# Tuning a helical minibinder against MESH1

MESH1, or guanosine-3',5'-bis(diphosphate) 3'-pyrophosphohydrolase, is a small enzyme that removes phosphate groups from nucleotides. The version here comes from a bird of the Neognathae. The site is a polar patch made mostly of loops, with an acidic, threonine-rich stretch next to a segment that carries lysine.

The target sequence: MGSEAALLLEAADFAARKHKEQRRKDPEGTPFINHPIGVARILAHEAGVTDIVVLQAALLHDTVEDTDTTFSEIEERFGEEVRRVVEEVTDDKTLPKMERKRLQVEHAPGSSPRAKLVKLADKLYNLRDLNRCTPEGWSSERVQEYFRWAAQVVAGLRGTSPPLEEALQRLFEERGLAL

The starting binder, 73 residues long: QSEENRAAIRALKRMRDAVGDEDDPLEALREFLELAPEFDARAPTHPSEMREMYERIRPLMLERVREAAEAAQ

Predicted complex (target, then binder):
Amino acid sequence: MGSEAALLLEAADFAARKHKEQRRKDPEGTPFINHPIGVARILAHEAGVTDIVVLQAALLHDTVEDTDTTFSEIEERFGEEVRRVVEEVTDDKTLPKMERKRLQVEHAPGSSPRAKLVKLADKLYNLRDLNRCTPEGWSSERVQEYFRWAAQVVAGLRGTSPPLEEALQRLFEERGLAL
Amino acid sequence: QSEENRAAIRALKRMRDAVGDEDDPLEALREFLELAPEFDARAPTHPSEMREMYERIRPLMLERVREAAEAAQ
Repeated sequence: MGSEAALLLEAADFAARKHKEQRRKDPEGTPFINHPIGVARILAHEAGVTDIVVLQAALLHDTVEDTDTTFSEIEERFGEEVRRVVEEVTDDKTLPKMERKRLQVEHAPGSSPRAKLVKLADKLYNLRDLNRCTPEGWSSERVQEYFRWAAQVVAGLRGTSPPLEEALQRLFEERGLAL
Repeated sequence: QSEENRAAIRALKRMRDAVGDEDDPLEALREFLELAPEFDARAPTHPSEMREMYERIRPLMLERVREAAEAAQ
């Protein structure tokens, strides 16, 4: 118990330092660190996840994608299991955005169970954030397209977490979408 | 973790973003050319995944620059 709390605090501290100057795209410019913490909170609180690897991966899941963090650094500090999950949920940003979105749909069904949990919670957080506050410069049509794309990704993650899938289903239904 | 090493990784990731059409390809190329000899010379100080990324993005970066030059005409 105390050892697991220390692991989570170490991951959160690392992520907070790496995301220190990074901001979300909402009009308020919310500190980016709220996102990985919120994803981990969804997993622990709403999905009942106790797997410490999943929770650490959630806290760290954007560090390689968005910062000068490397997969080697993740493995050295948090172990091979955490690094494998972070790697599965990190996009290949040498590809254009639309291709990366297409690949998320394609790869979703083949993801490990741990990676599927992180991906579900990440989508749930982001869709709720879109409902809370529209990103700067986004039209209502762009928001709807994002929900439609997210529904396709989530369709490939079904069978992973009934609580998260039910929460996502409600959001999609509010937007007139079917899984 | 030296600041010099971190700066090289950040520059490499900026080139990654330019290849992925999320950054200015001409400006990213300029930074790439400034760092390419240093990055190769410093390969033993960078993780293998960074060396692999560098080798993969180099030809893609040249293509992105060519496309940008054609669009400007």

Every structure and outcome below is computed, with no laboratory measurement of affinity behind it.

At the start, the binder's first helix lies along the target's V64 to T69 stretch and reaches its K93 and T94. The third helix meets the target at T70 to S72, D92 and T94. Each step mutates the binder and compares the result with the current lead, the best design up to that point.

## 1. What does R56S do in the third helix?

R56S is predicted to destabilize the complex. The binder's R56 forms a salt bridge with the target's D92, and with serine there the binder has no reliable docking position. Serine is short and neutral, so losing that charge pair is a likely cause. The starting design remains the current lead.

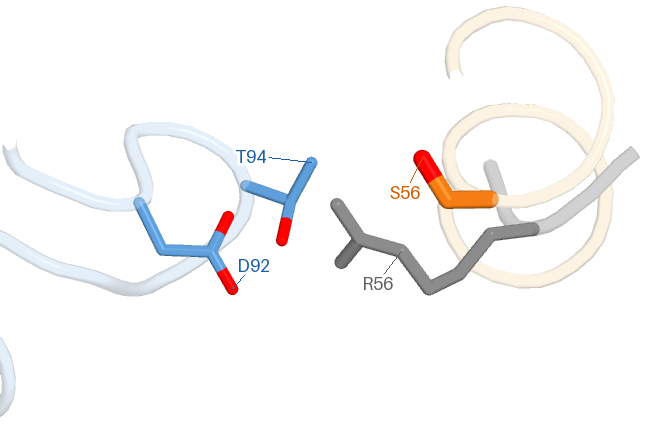
R56S overlaid on the earlier pose near target D92 and T94, with the old side chain gray, the new one orange and target residues blue. Only one of the repeated predictions is pictured each time, with dashes for its possible hydrogen bonds; the text goes by what most predictions agree on, which may be fewer bonds.

## 2. How does M50N fare?

M50N is predicted to diminish binding, and is dropped. M50, in the third helix, has no consistent contact with the target, yet the variant cannot be placed with confidence. Asparagine is more polar than methionine and less suited to helices, so the cost may arise within the binder.

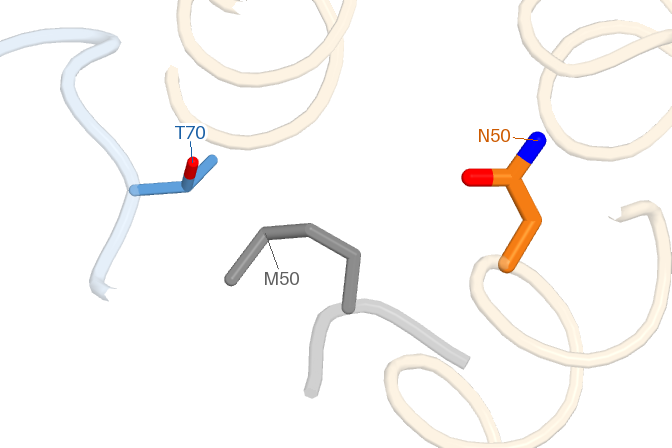
M50N overlaid on the earlier pose, with target T70.

## 3. What happens with L26E in the second helix?

L26E is predicted to boost binding greatly, and the variant becomes the current lead. Neither leucine nor glutamate makes a lasting contact with the target here, so the interface offers no direct explanation. An effect on the binder's own fold or overall charge is possible.

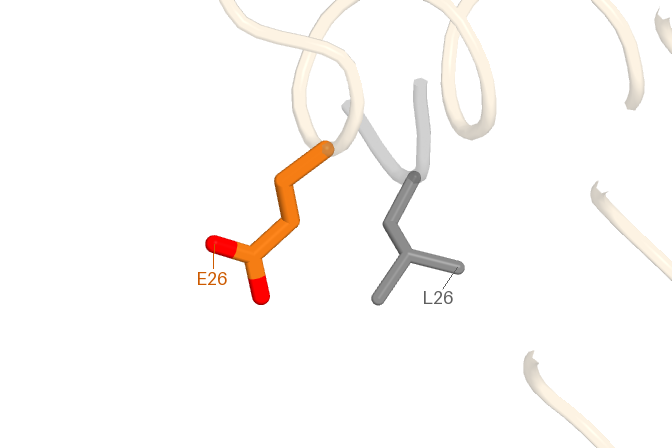
L26E, with no target residue near enough to draw.

## 4. What comes of pairing M53Q with L60F?

The pair is predicted to destabilize the complex severely, and is discarded. Both positions are in the third helix, and neither holds a steady target contact in the current lead. With a polar glutamine and a bulkier phenylalanine in place, the docking becomes uncertain. This step cannot separate their effects.

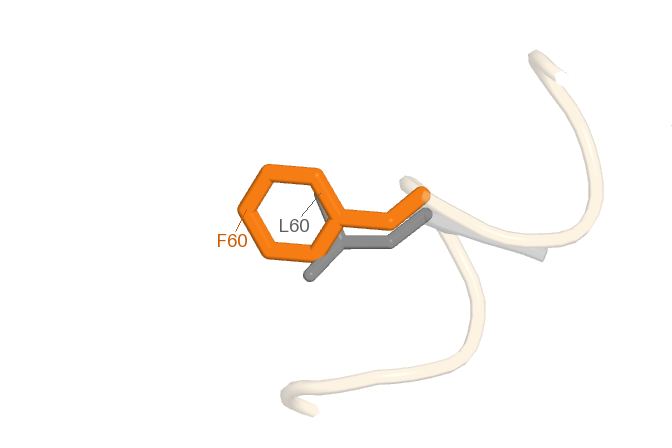
L60F overlaid on the earlier pose, with no target residue in range.

## 5. And M53Q by itself?

Alone, M53Q is also predicted to diminish binding sharply, again with no dependable pose. It is enough to account for the previous result, which leaves the role of L60F open. M53 has no stable target contact to lose, so the reason is unclear. The L26E design stays ahead.

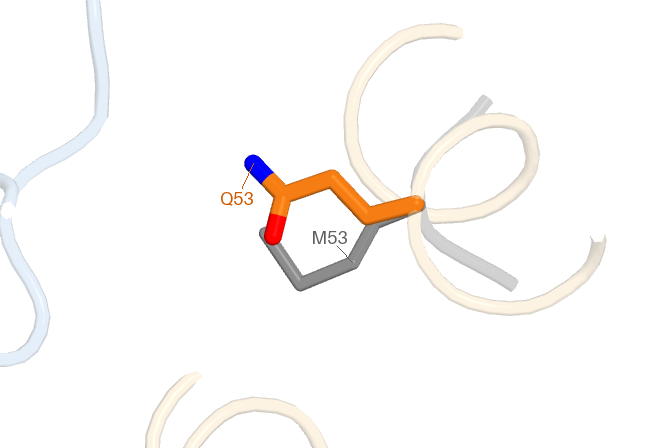
M53Q, with no target residue close enough to show.

## 6. How do M50F and L60F work together?

These two are predicted to destabilize the complex markedly, and neither is kept. They put aromatic rings at two third-helix positions that have no regular target contact, and no convincing pose emerges. Both replacements of M50 have now appeared in setbacks, although here the blame could be shared.

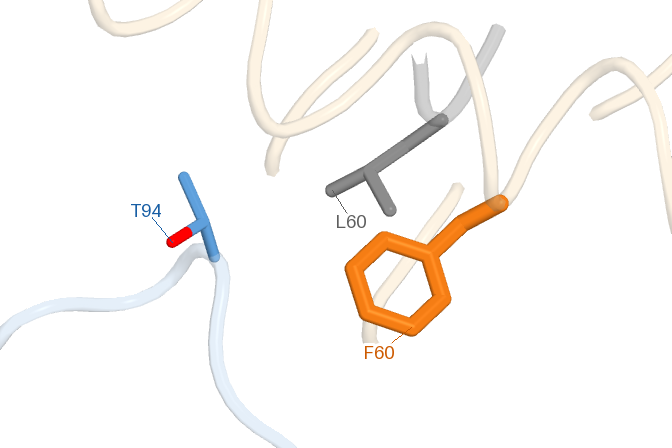
L60F beside target T94.

## 7. What if H46M accompanies M53Q?

This combination is predicted to stabilize the complex, and it takes over as the current lead. Position 46 lies in the loop before the third helix. Neither it nor position 53 engages the target consistently, before or after, so contacts do not explain the gain. The contrast with step 5 shows that the predicted effect of Q53 depends on its context, though H46M is never tested alone.

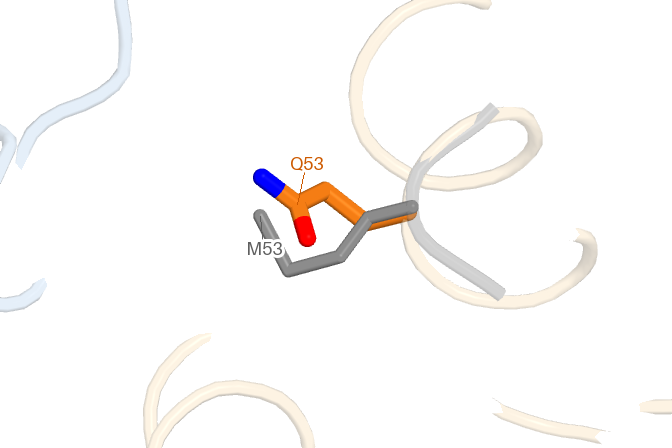
M53Q, with no target residue within drawing distance.

## 8. What do G20I, P59R and L60F do as a set?

Together they are predicted to boost binding, and all three enter the current lead. In the first helix, G20 only grazes the target's K93 to P96, whereas I20 packs against K93. In the third, L60 brushes the target's T94, while F60 rests against it. R59 makes no steady target contact, nor did the proline.

The pose also shifts. Binder R6 gains a hydrogen bond to the backbone of target D68, and binder D21 gains a salt bridge to target K25, though binder D17 moves near the like-charged target D66. Three contacts go: binder I9 with target T70, binder K13 with the target's T69 backbone, and binder R16 with target T94. Larger nonpolar side chains plausibly cover the carbon atoms of the target's K93 and T94 better, but no single mutation can take the credit.

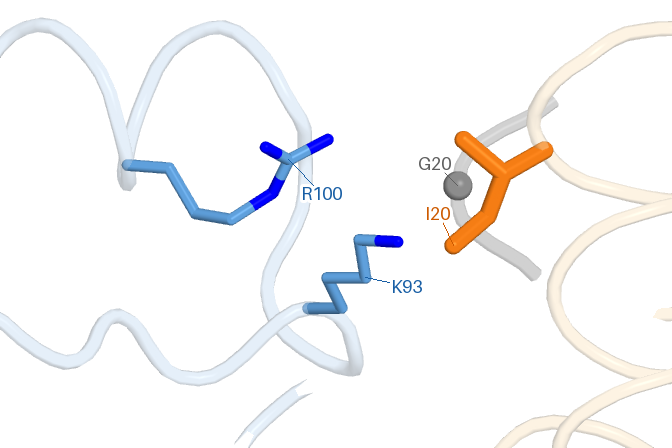
G20I near target K93 and R100, with the old binder overlaid on the new pose.

## 9. Where do R16Y, Q53E and F60M take the design?

A steep drop in binding is predicted, so the current lead stands. Binder R16 hydrogen-bonds to the backbone of target E65 and packs against target K93, despite their matching charges. Q53 skims the target's V64, T67, T69 and T70, and F60 leans on its T94. The variant has no trustworthy pose. Removing a positive charge and adding a negative one near an acidic loop may be part of the trouble.

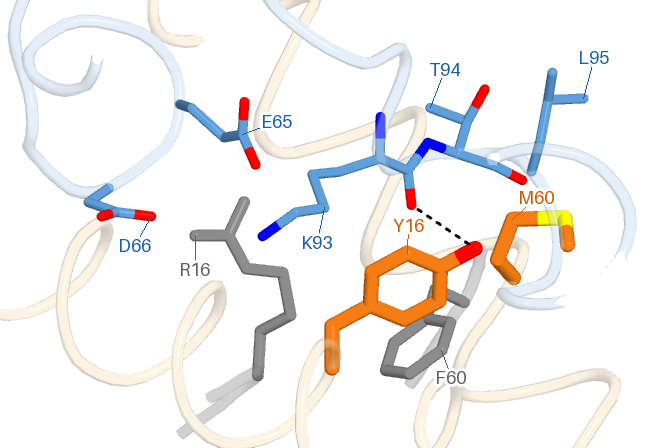
R16Y and F60M with target E65, D66, K93, T94 and L95.

## 10. What is the effect of D17V with D21E?

The double mutation is predicted to destabilize the complex strongly, and is set aside. These first-helix aspartates form salt bridges with target lysines, D17 with K93 and D21 with K25. Valine removes one charge, glutamate extends the other, and the binder no longer docks with confidence. Any relief from repulsion between D17 and the target's D66 appears insufficient.

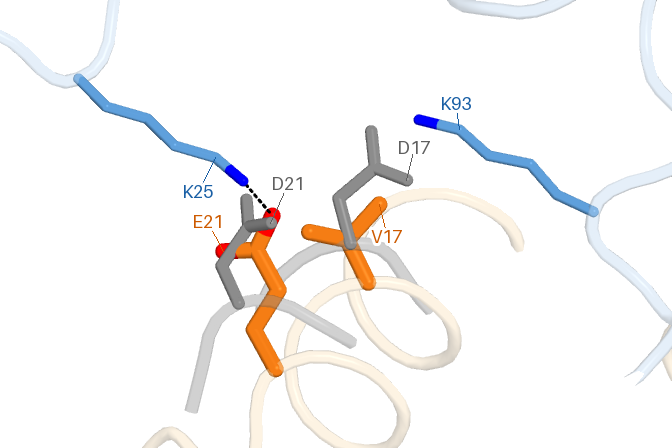
D17V and D21E with target K25 and K93.

## 11. How does the first helix respond to R10N and R16N?

The swaps are predicted to diminish binding substantially, and are not carried forward. R10 packs against target D68 and forms a salt bridge with it, while R16 reaches the target's E65 backbone. The variant's placement is uncertain. Asparagine has neither the length nor the charge of arginine, and both probably matter along this acidic stretch.

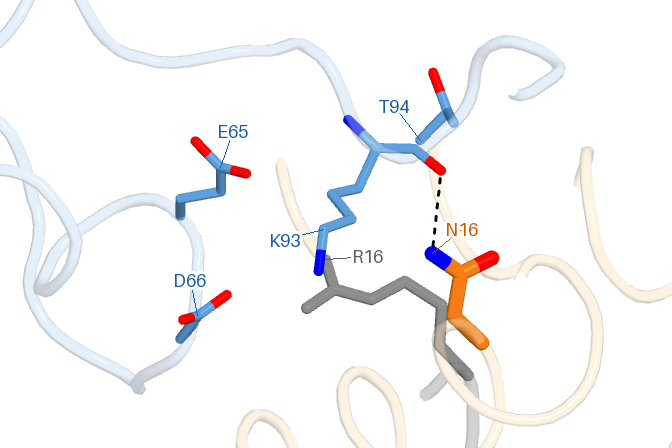
R16N with target E65, D66, K93 and T94.

## 12. What follows from D40N, Q53M and E55A?

The trio is predicted to destabilize the complex considerably, leaving the current lead in place. Positions 40 and 55, in the second and third helices, have no persistent target contact either way. Position 53 trades its light touch on the target's acidic loop for packing against T94.

In the shifted pose, binder R16 and I20 also pack against target T94, and binder K13 regains the target's T69 backbone. However, I20 leaves target K93 and R6 loses its hydrogen bond to the target's D68 backbone. More packing on T94 seems not to compensate, although the two deleted negative charges could also matter.

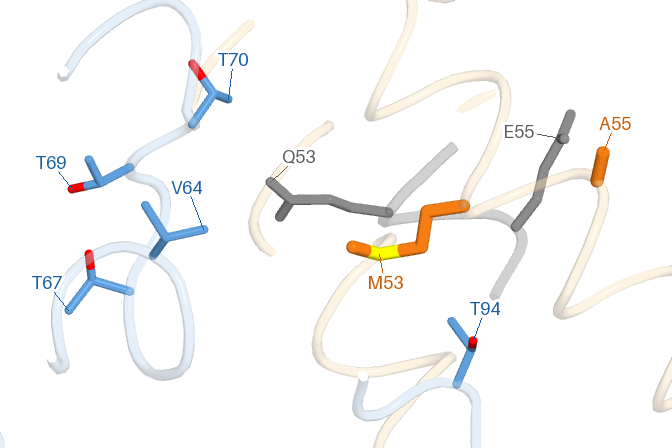
Q53M and E55A with target V64, T67, T69, T70 and T94.

## 13. What about I9V, D21Q and E49L?

Predicted binding is greatly diminished, and the set is rejected. All three replace interface residues: I9 packs against target D68, D21 pairs with target K25, and E49, in the third helix, hydrogen-bonds to target F71 and S72. The replacements shorten the first side chain and remove the charge from the other two. No clear pose remains to show which matters most.

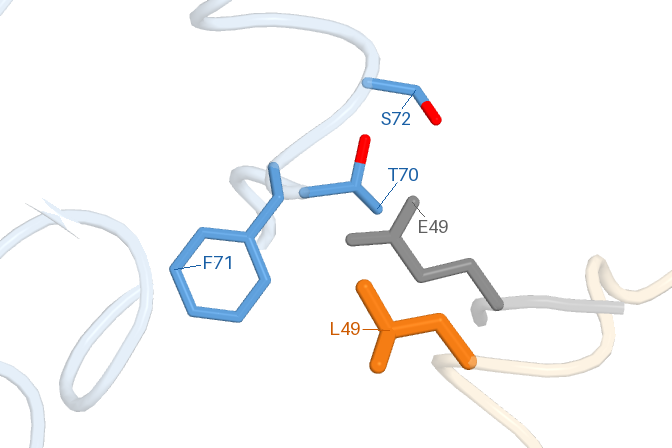
E49L overlaid on the earlier pose, with target T70, F71 and S72.

## 14. What does E49A do alone?

E49A is predicted to destabilize the complex by a wide margin, and is dropped. Glutamate packs against the target's T70 and F71, and hydrogen-bonds to the F71 and S72 backbone and the S72 side chain. Alanine keeps only the T70 packing. A carboxylate suits backbone NH groups and a serine hydroxyl, so the missing hydrogen bonds are the likely cost.

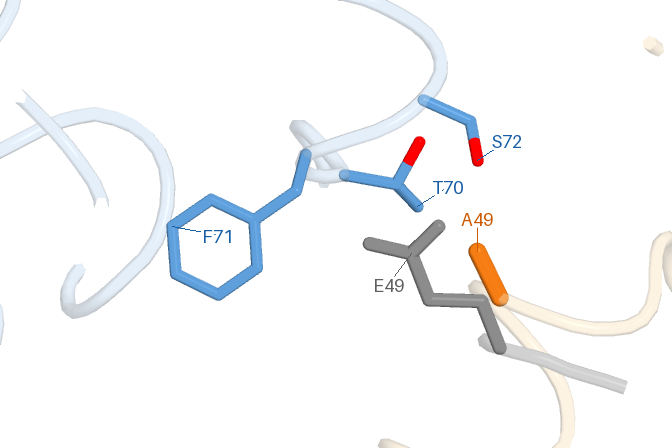
E49A with target T70, F71 and S72.

## 15. How do E3S, D21G and T45R play out?

They are predicted to diminish binding, and the current lead holds. Positions 3 and 45, in the first and second helices, make no sustained target contact with either residue. Glycine at 21 gives up both the packing and the salt bridge with target K25. That is the most visible loss, though the other two mutations may contribute.

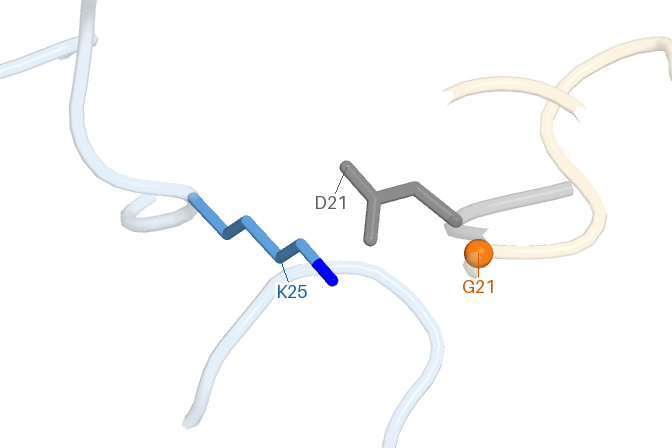
D21G beside target K25.

## 16. What changes with R10K?

R10K is predicted to destabilize the complex, so arginine stays. Lysine still packs against target D68, but the salt bridge disappears, as does binder R6's hydrogen bond to the D68 backbone. Positive charge alone seems insufficient here, perhaps because arginine's broad guanidinium group reaches and pairs with the aspartate more readily.

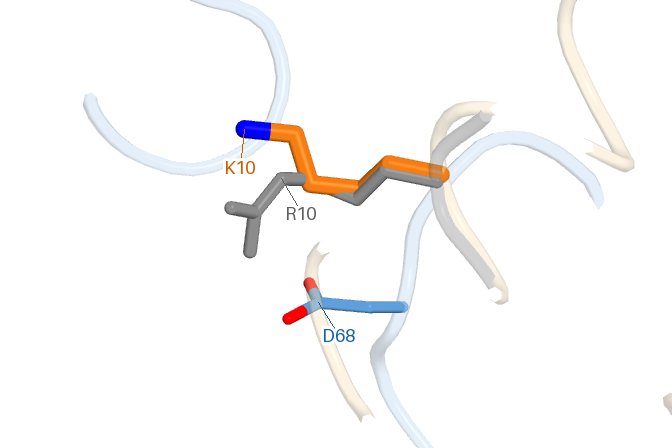
R10K beside target D68.

## 17. What results from R16L, F60R and R66L?

This set is predicted to diminish binding heavily, and is not kept. L16 still packs against target K93 and avoids the charge clash, but it loses the hydrogen bond to the target's E65 backbone. R60 keeps the packing on target T94 and adds a hydrogen bond to its backbone. Position 66, in the third helix, has no steady contact either way. Every variant lacking R16 fares poorly, which suggests that it matters, although it is never changed alone.

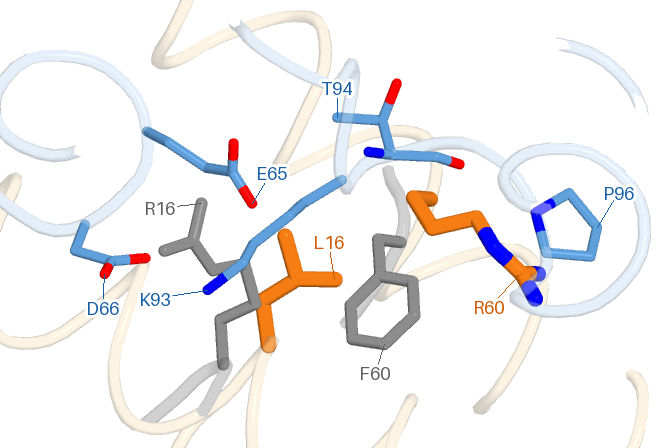
R16L and F60R with target E65, D66, K93, T94 and P96.

## 18. How does E49D compare?

E49D is predicted to destabilize the complex, so glutamate is retained. Aspartate keeps the packing on target T70 and the hydrogen bonds to target S72, and adds one to T70. It loses both the packing and the backbone hydrogen bond at target F71. The penalty is smaller than for alanine, suggesting that the carboxylate does much of the work and glutamate's extra length completes the fit.

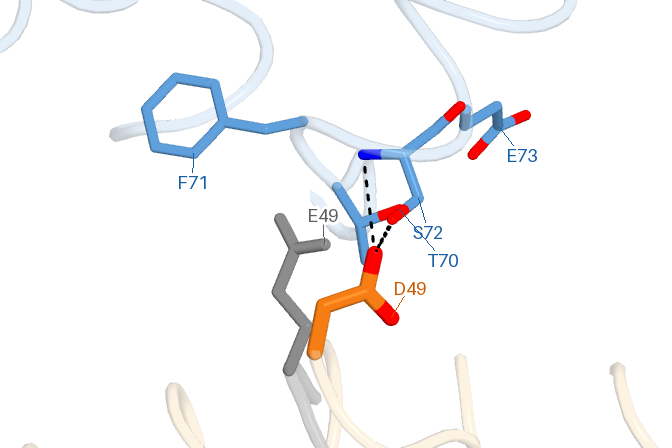
E49D with target T70, F71, S72 and E73.

## What does this target want from a binder?

The best design is the one from step 8, carrying G20I, L26E, H46M, M53Q, P59R and L60F. It is predicted to bind far better than the starting design, and its interface is modelled with confidence.

The final sequence: QSEENRAAIRALKRMRDAVIDEDDPEEALREFLELAPEFDARAPTMPSEMREQYERIRRFMLERVREAAEAAQ

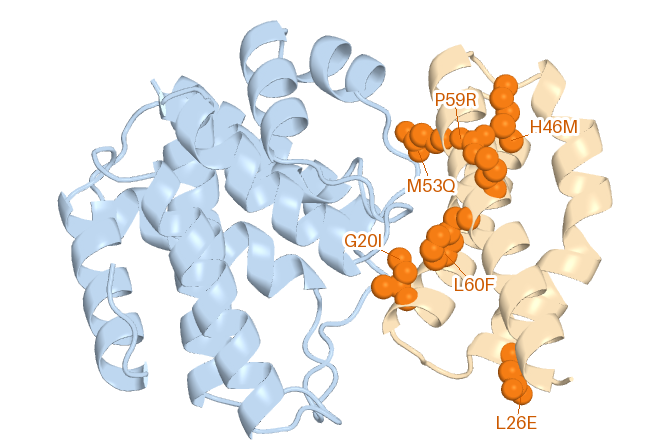
The final complex, with the target pale blue, the binder pale orange and side chains that differ from the start as orange spheres.

The predictions favor long, positive side chains along the target's acidic loop. Binder R6 and R10 pair with target D68, which I9 also packs against, and R6 reaches target E73. Binder K13 and R16 donate hydrogen bonds to the target's backbone at V64, T67 and E65. On the third helix, the predictions favor glutamate at 49 for the target's T70 to S72, and arginine at 56 for its D92. Single mutations give the firmest support for R10, E49 and R56.

Evidence from combined mutations points to aspartates at binder positions 17 and 21, facing target K93 and K25, and to large nonpolar residues at 20 and 60, covering target K93 and T94.

The predictions discourage shortening or neutralizing the charged interface residues, even through swaps as mild as R10K or E49D. They also argue against treating positions without target contacts as free to change. Here they favor E26, M50, and Q53 only in the company of M46, for reasons the interface does not reveal.